User: The target is an acetyltransferase from Bacillales. Where does this 82-residue minibinder sit on it?

Target sequence: MTLYHDAGWWPGRDKDGILKLLSFSIAIGAWDDNTLVGFSRAISDGVFRAYLEDVVVLSSYRDKGIGKLMIERLLDELKDIDVISLICSEDLAGFYKETRFKKTKQIVMHYKKE

Starting binder: HNLAPSVKLIRIRVRREGDRVVVLFDMPEPMSLERILSGLESLRAKVREDADYYRANGVDVEAFDASLEELMALLREAIAQQ

Backbone model:
């Protein structure tokens, strides 16, 4: 079943900024008929920052441009976000440069819990 | 076979609003929440089965698994609201 909100619900929340207090994610799934063959997700505050998670395509569907299509669609959905970032291995840097990401001099540090 | 014309991209937006899960999606073809959930479960299983391949290709498999679990949990809540 499909659930959605009408326009009356959305306008009040955009003006109050309440919608922007909720974390949201947006996902793109690539489907070949009934088989999900690719997946990508971004997490965002809806305004200032978005983080693009790893793009996954089934190995049997590799090298068909599916990953790039998902990223391009996801970036279009994020076009109004100020800063879009990701973390990737060095050997993927060339791939992401083709999608307008630029490598920086900054490094990634993860906070260790416990 | 030719996969490009048959592969369709489906956008899913999920938000938590109090005790409710709100799912908004835009599909070129009708697709139930149960089918989306089943597809995610299948993809997760295939990635787990071949995890070394995905790690070698730059995927943080543990983070990907966690990402899918978060979305699947929200979809299960939405299905339960039906």
């Amino acid at each position: 079943m499909t659930l959605y909100h009408d326009a009356g619900w959305w306008p009040g929340r955009d003006k109050d900024g309440i919608l922007k207090l909720l974390s949201f994610s947006i996902a793109i799934g690539a489907w070949d008929d009934n088989t999900l063959v690719g997946f990508s997700r971004a997490i965002s505050d809806g305004v200032f920052r978005a983080y693009l998670e790893d793009v996954v395509v089934l190995s049997s569907y590799r090298d068909k441009g599916i990953g790039k299509l998902m990223i391009e669609r996801l970036l279009d959905e994020l076009k109004d976000i100020d800063v879009i970032s990701l973390i990737c291995s060095e050997d993927l840097a060339g791939f992401y440069k083709e999608t307008r990401f630029k490598k920086t001099k900054q490094i990634v540090m993860h906070y260790k819990k416990e | 076979h030719n996969l490009a014309p048959s592969v369709k991209l489906i956008r899913i937006r999920v938000r938590r609003e109090g005790d409710r899960v709100v799912v908004l999606f835009d599909m070129p073809e009708p697709m139930s929440l149960e089918r989306i959930l089943s597809g995610l479960e299948s993809l997760r299983a295939k990635v787990r089965e071949d995890a070394d391949y995905y790690r070698a290709n730059g995927v943080d498999v543990e983070a990907f698994d966690a990402s899918l679990e978060e979305l699947m949990a929200l979809l299960r809540e939405a299905i339960a609201q039906q």

Advisor: Its first strand pairs with the target strand running from A27 to W31. Its two helices cover a hydrophobic patch of target L36, F39, V56 and L58, bordered by charged R41, E53 and D54. All structures and binding outcomes here are computed, and none is measured. Each step is compared with the reference, the best design so far.

User: What do L9F and R35S do to the starting design?

Advisor: They are predicted to be neutral, so the reference stays. In the first strand, phenylalanine keeps leucine's contacts with target I28, A30, L69 and M70 and adds R73. In the first helix, serine gives up arginine's hydrogen bond to target N34. The effects may be small or may cancel.

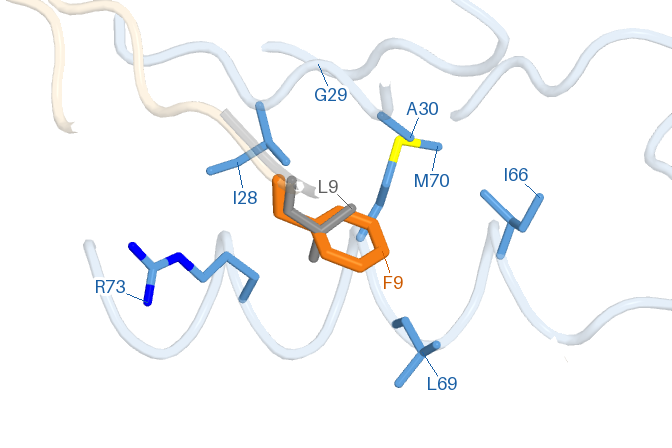
L9F beside target I28, A30, L69, M70 and R73, with the old side chain gray, the new one orange and target residues blue. The close-ups each come from a single predicted structure, whose polar contacts are dashed; the text goes by what most predictions agree on, which may be fewer bonds.

User: What about R15Y with L43R?

Advisor: Predicted affinity decreases sharply, and both are dropped. In the reference, binder R15 lies against target W10 and L19, and binder L43, in the first helix, against target L36 and L58. The variant cannot be placed reliably. Burying a charge in that hydrophobic patch is a plausible cause, though R15Y may contribute.

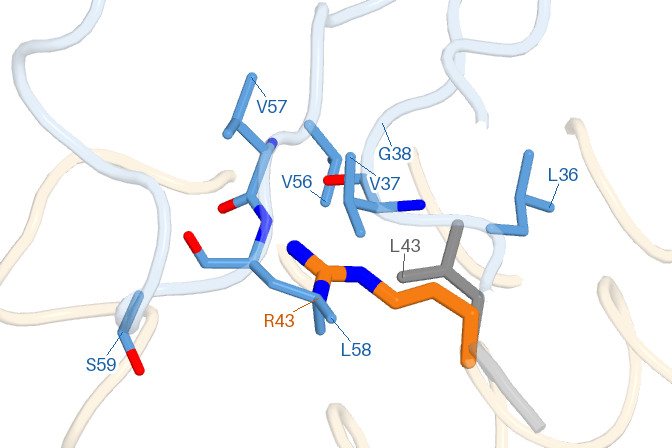
L43R laid onto the earlier design's pose, near target L36, V56 and L58.

User: How do L40I and S67R fare?

Advisor: Computed binding holds level, and neither is kept. Isoleucine in the first helix retains target L36 but loses F39. In the second helix, serine's hydrogen bonds to target R41 and E53 give way to arginine's salt bridges with E53 and D54. Competition from water may limit what these charge pairs add.

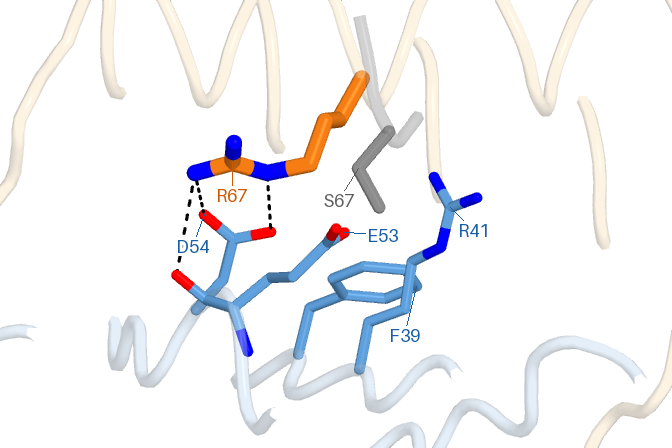
S67R with target R41, E53 and D54.

User: And V47K with F64W?

Advisor: The predicted effect is negative, so the reference stands. Lysine in the first helix rests on target V56, which valine only grazes. Tryptophan in the second keeps phenylalanine's contacts with target F39 and V56 and adds a hydrogen bond to the D54 backbone. Binder V59, however, shifts from target V56 to D54. Extra charge or bulk may suit this patch poorly.

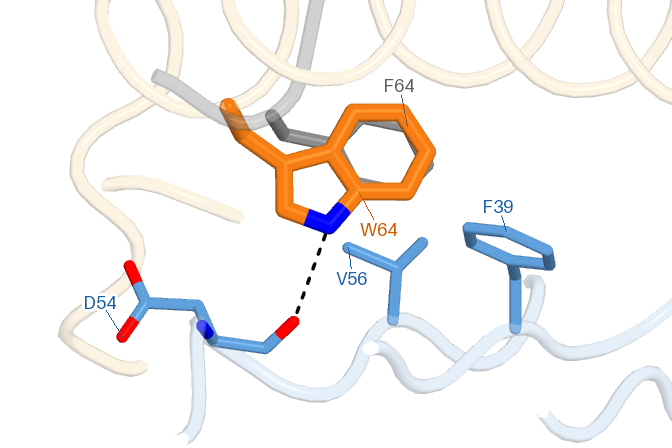
F64W among target F39, D54 and V56.

User: What happens with S67D and E70D?

Advisor: Predicted affinity is about the same, and neither carries forward. Binder D67 forms a salt bridge with target R41 but sits near the like charge of D54. The pose shifts, and binder position 70 trades its salt bridge with target R41 for one with target R13, also touching L22. This polar edge seems to accept several arrangements.

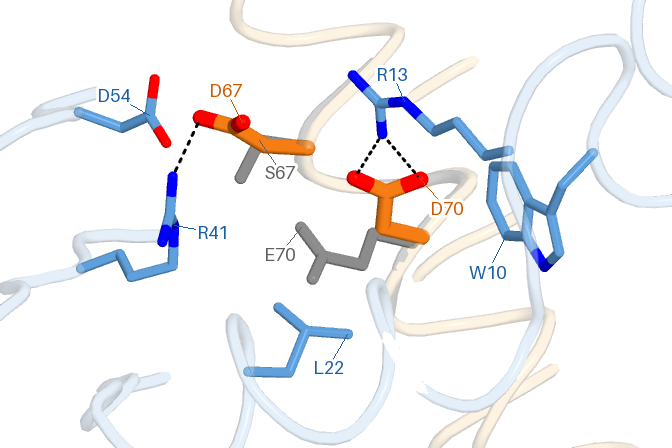
S67D and E70D with target R13, L22, R41 and D54, the old binder laid onto the new pose.

User: What comes of I10V and E17R?

Advisor: This first-strand pair is predicted to be neutral and is set aside. Valine preserves isoleucine's backbone hydrogen bond to target G29 and its contact with W31. Arginine loses glutamate's salt bridge to target R13 and only brushes W9, suggesting that the bridge is dispensable.

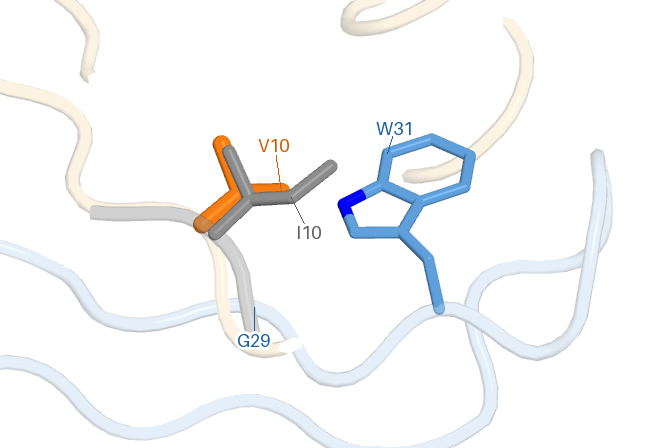
I10V next to target G29 and W31.

User: How about F25V and D26K?

Advisor: Computed binding goes up, and this becomes the reference. Both lie in the second strand. Phenylalanine only skims target M1, and valine skims target L3, Y4 and H5. Aspartate has no stable partner, whereas lysine forms a salt bridge with target D6. Binder R13 also gains one with target E77. A positive charge probably suits these acidic neighbors, but this step does not separate the two replacements.

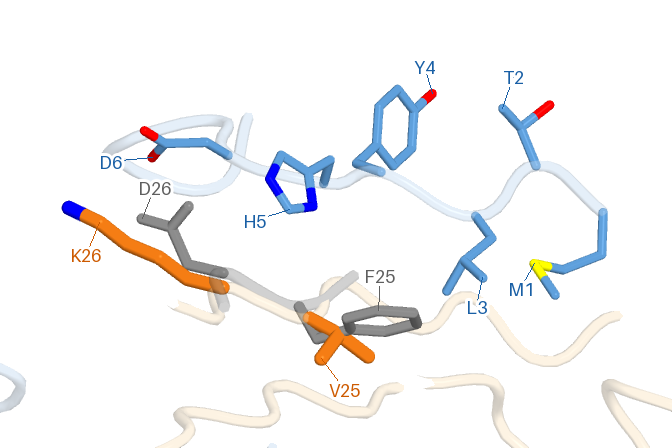
D26K and F25V alongside target M1 through D6.

User: What do A4P and R11I do?

Advisor: Predicted affinity increases, and both join the reference. In the opening loop, proline rests against target K64 and I66, where alanine hardly reaches K64. In the first strand, isoleucine loses arginine's salt bridge to target E77 but contacts I26, I28, R73 and E77, while binder K26 picks up a bridge to E77. A stiffer loop and a strand-favoring hydrophobic side chain could each help.

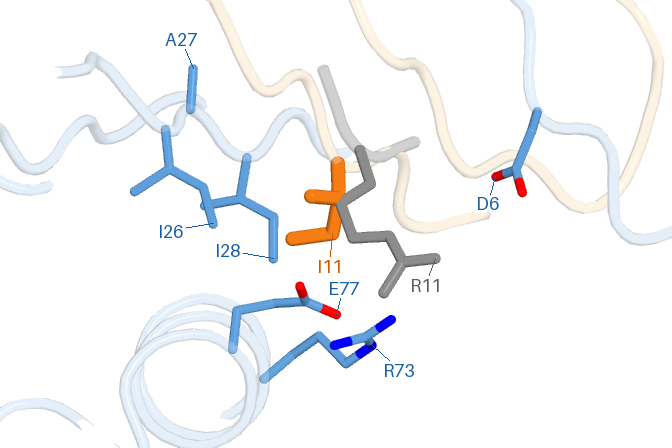
R11I with target I26, I28, R73 and E77.

User: And I10Y with I12F?

Advisor: Together they are predicted to be deleterious and are discarded. The backbone hydrogen bonds to target G29 and A27 persist, tyrosine still meets W31, and phenylalanine adds packing against A27 and F39. Binder I36 loses its contact with target W31, so the larger rings may disturb how the neighboring helix sits.

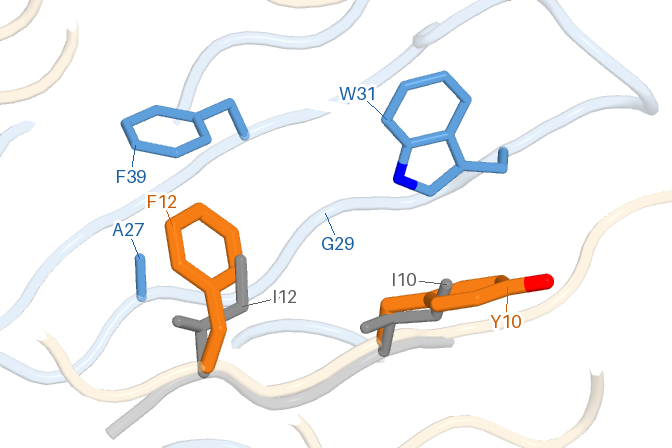
I10Y and I12F with target A27, G29, W31 and F39.

User: What does V14A do alone?

Advisor: Computed binding is essentially unchanged, and valine stays. Its backbone hydrogen bond to target S25 disappears, leaving alanine in faint contact with L22 and S25. This end of the strand pairing apparently tolerates loosening.

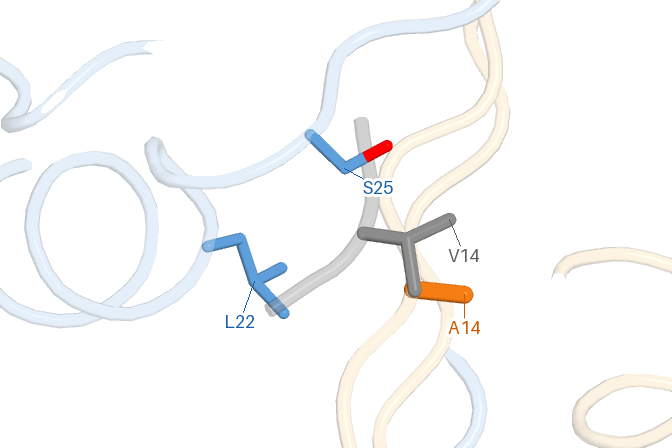
V14A near target L22 and S25.

User: And V14A combined with V21A?

Advisor: The predicted effect is neutral, so both valines remain. The bond to target S25 is lost again. In the second strand, binder V21 has no lasting target contact, and alanine only grazes target D6 and A7, so there is probably little to lose there.

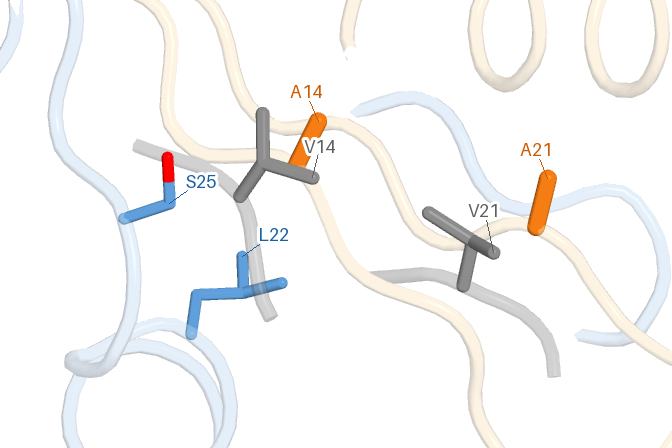
The V14A and V21A variant, with target L22 and S25.

User: What follows from I12M and L68M?

Advisor: Predicted affinity holds steady, as does the reference. Binder M12 keeps the backbone bond to target A27, and binder M68, in the second helix, covers target F39 as leucine does. Flexible, nonpolar methionine seems an adequate substitute at both sites.

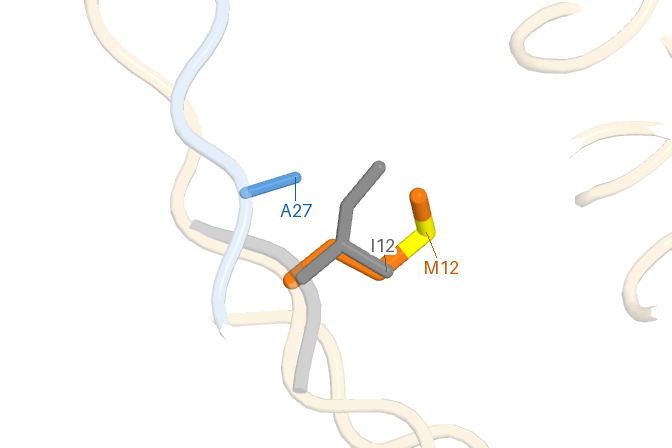
I12M beside target A27.

User: How do H1Y and P28Y turn out?

Advisor: Computed binding goes down, and neither is kept. At the binder's N-terminus, tyrosine retains histidine's contact with target G65 and adds K68. In the loop after the second strand, proline lightly touches target L3, while tyrosine finds no regular partner. These contacts do not explain the decrease; proline may help shape the loop.

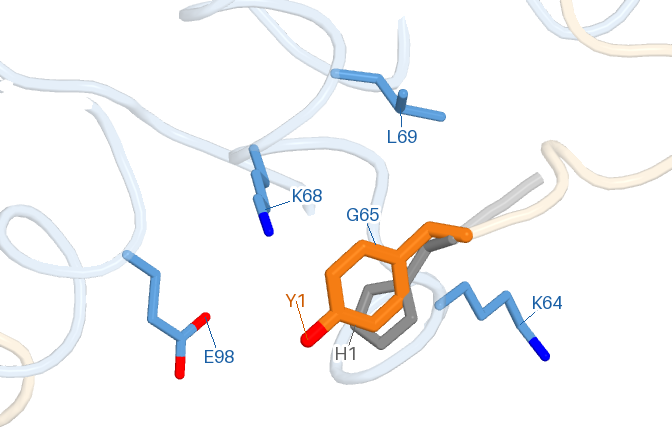
H1Y with target G65 and K68.

User: What about G58N and L68V?

Advisor: They are predicted to be neutral and are left out. In the loop between the helices, asparagine hydrogen-bonds to target S89 and lies against L92, both of which glycine scarcely reaches. The smaller valine still contacts target F39. The added loop contacts bring no net benefit in this pairing.

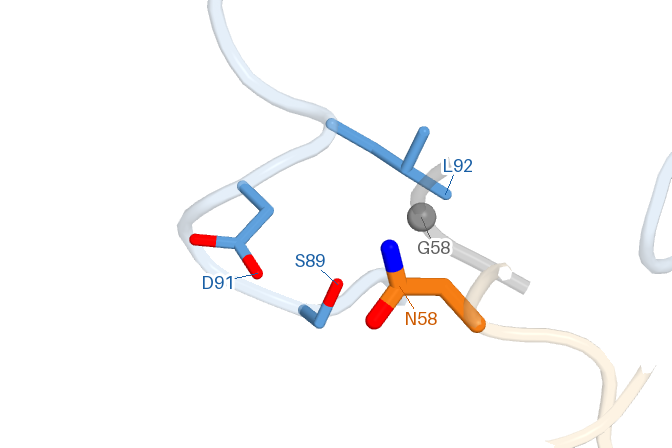
G58N near target S89 and L92.

User: And L68V with P28I?

Advisor: Predicted affinity decreases, so the reference stands. Valine again touches target F39, while isoleucine loses proline's light contact with target L3. Since L68V is tolerated alongside G58N, and both steps that replace binder P28 fare worse, losing proline is the likelier cause, though no variant isolates it.

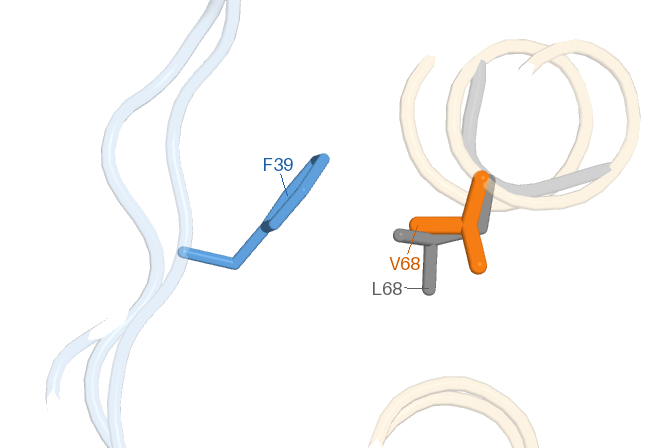
L68V beside target F39, the old binder laid onto the new pose.

User: What is the effect of I12T and R20Q?

Advisor: The predicted effect is negative, and both are dropped. Threonine maintains the backbone bond to target A27 but is more polar than isoleucine. In the second strand, glutamine loses arginine's packing against target W10. Either the added polarity or the lost contact with that ring could be responsible.

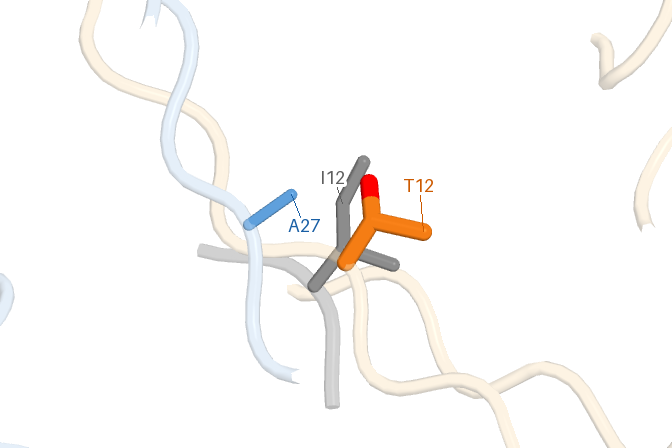
I12T next to target A27.

User: How do K8M and V47T compare?

Advisor: Computed binding stays about level, and neither is adopted. Methionine keeps lysine's backbone hydrogen bond to target W31 and also packs against that residue. Threonine, like valine, hardly touches target V56. At binder position 8, the backbone may matter more than the side chain.

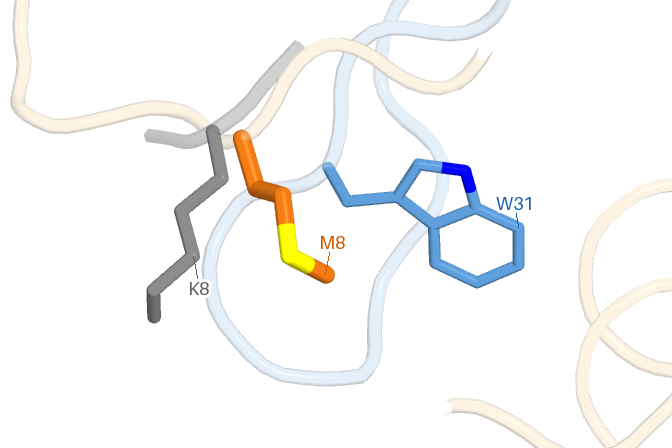
K8M beside target W31.

User: What does M27G do?

Advisor: It is predicted to be beneficial and enters the reference. Methionine, at the end of the second strand, lies against target H5; glycine instead forms a backbone hydrogen bond with target M1. Binder R35 also gains hydrogen bonds to target D33 and N34. This lone replacement earns the credit, perhaps because glycine's flexibility lets the strand align with the target's N-terminal strand.

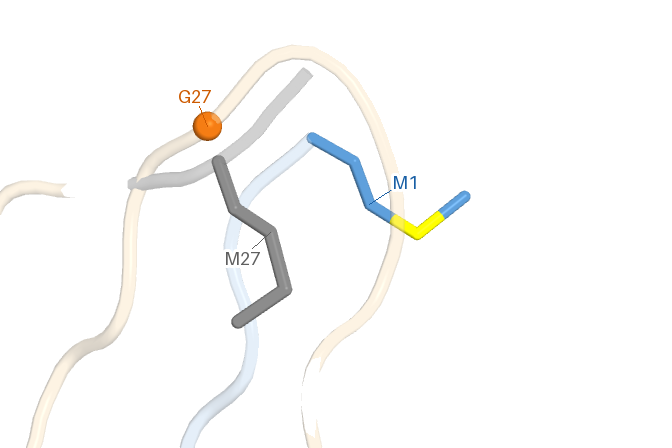
M27G with target M1, the old binder laid onto the new pose.

User: Which design is best overall?

Advisor: The one carrying A4P, R11I, F25V, D26K and M27G. Its predicted binding is far better than the starting design's, and its interface is modelled with confidence.

Final binder: HNLPPSVKLIIIRVRREGDRVVVLVKGPEPMSLERILSGLESLRAKVREDADYYRANGVDVEAFDASLEELMALLREAIAQQ

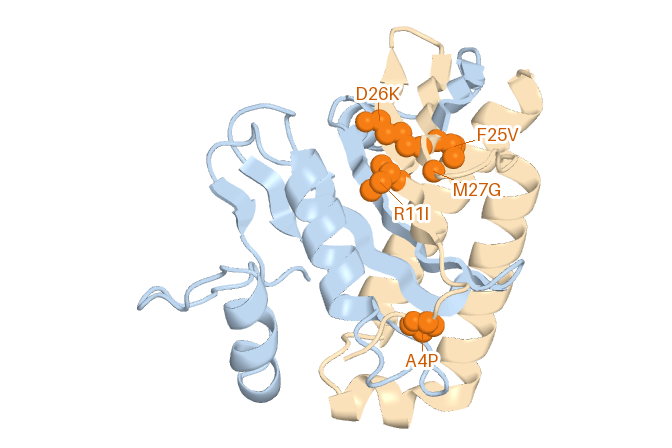
The whole final complex, target pale blue and binder pale orange, with side chains that differ from the start as orange spheres.

User: What does this target want from a binder?

Advisor: The predictions favor backbone pairing along two strands. Binder positions 8, 10, 12 and 14 pair with target W31, G29, A27 and S25, and binder positions 23, 25 and 27 with target H5, L3 and M1. Aliphatic side chains suit binder positions 9 to 12. The favored second strand has valine at 25, lysine at 26 and glycine at 27, with binder K26 and R13 both meeting target E77. Prolines appear to suit binder loop positions 4 and 28.

On the helices, the predictions favor nonpolar side chains at binder positions 40, 43, 64, 68 and 71, over target L36, F39, V56 and L58, while the polar edge at binder 67 and 70 is permissive. Judging from paired replacements, they argue against charge at binder 43, lysine at 47 with tryptophan at 64, aromatic rings at both 10 and 12, threonine at 12 with loss of R20, and replacing P28.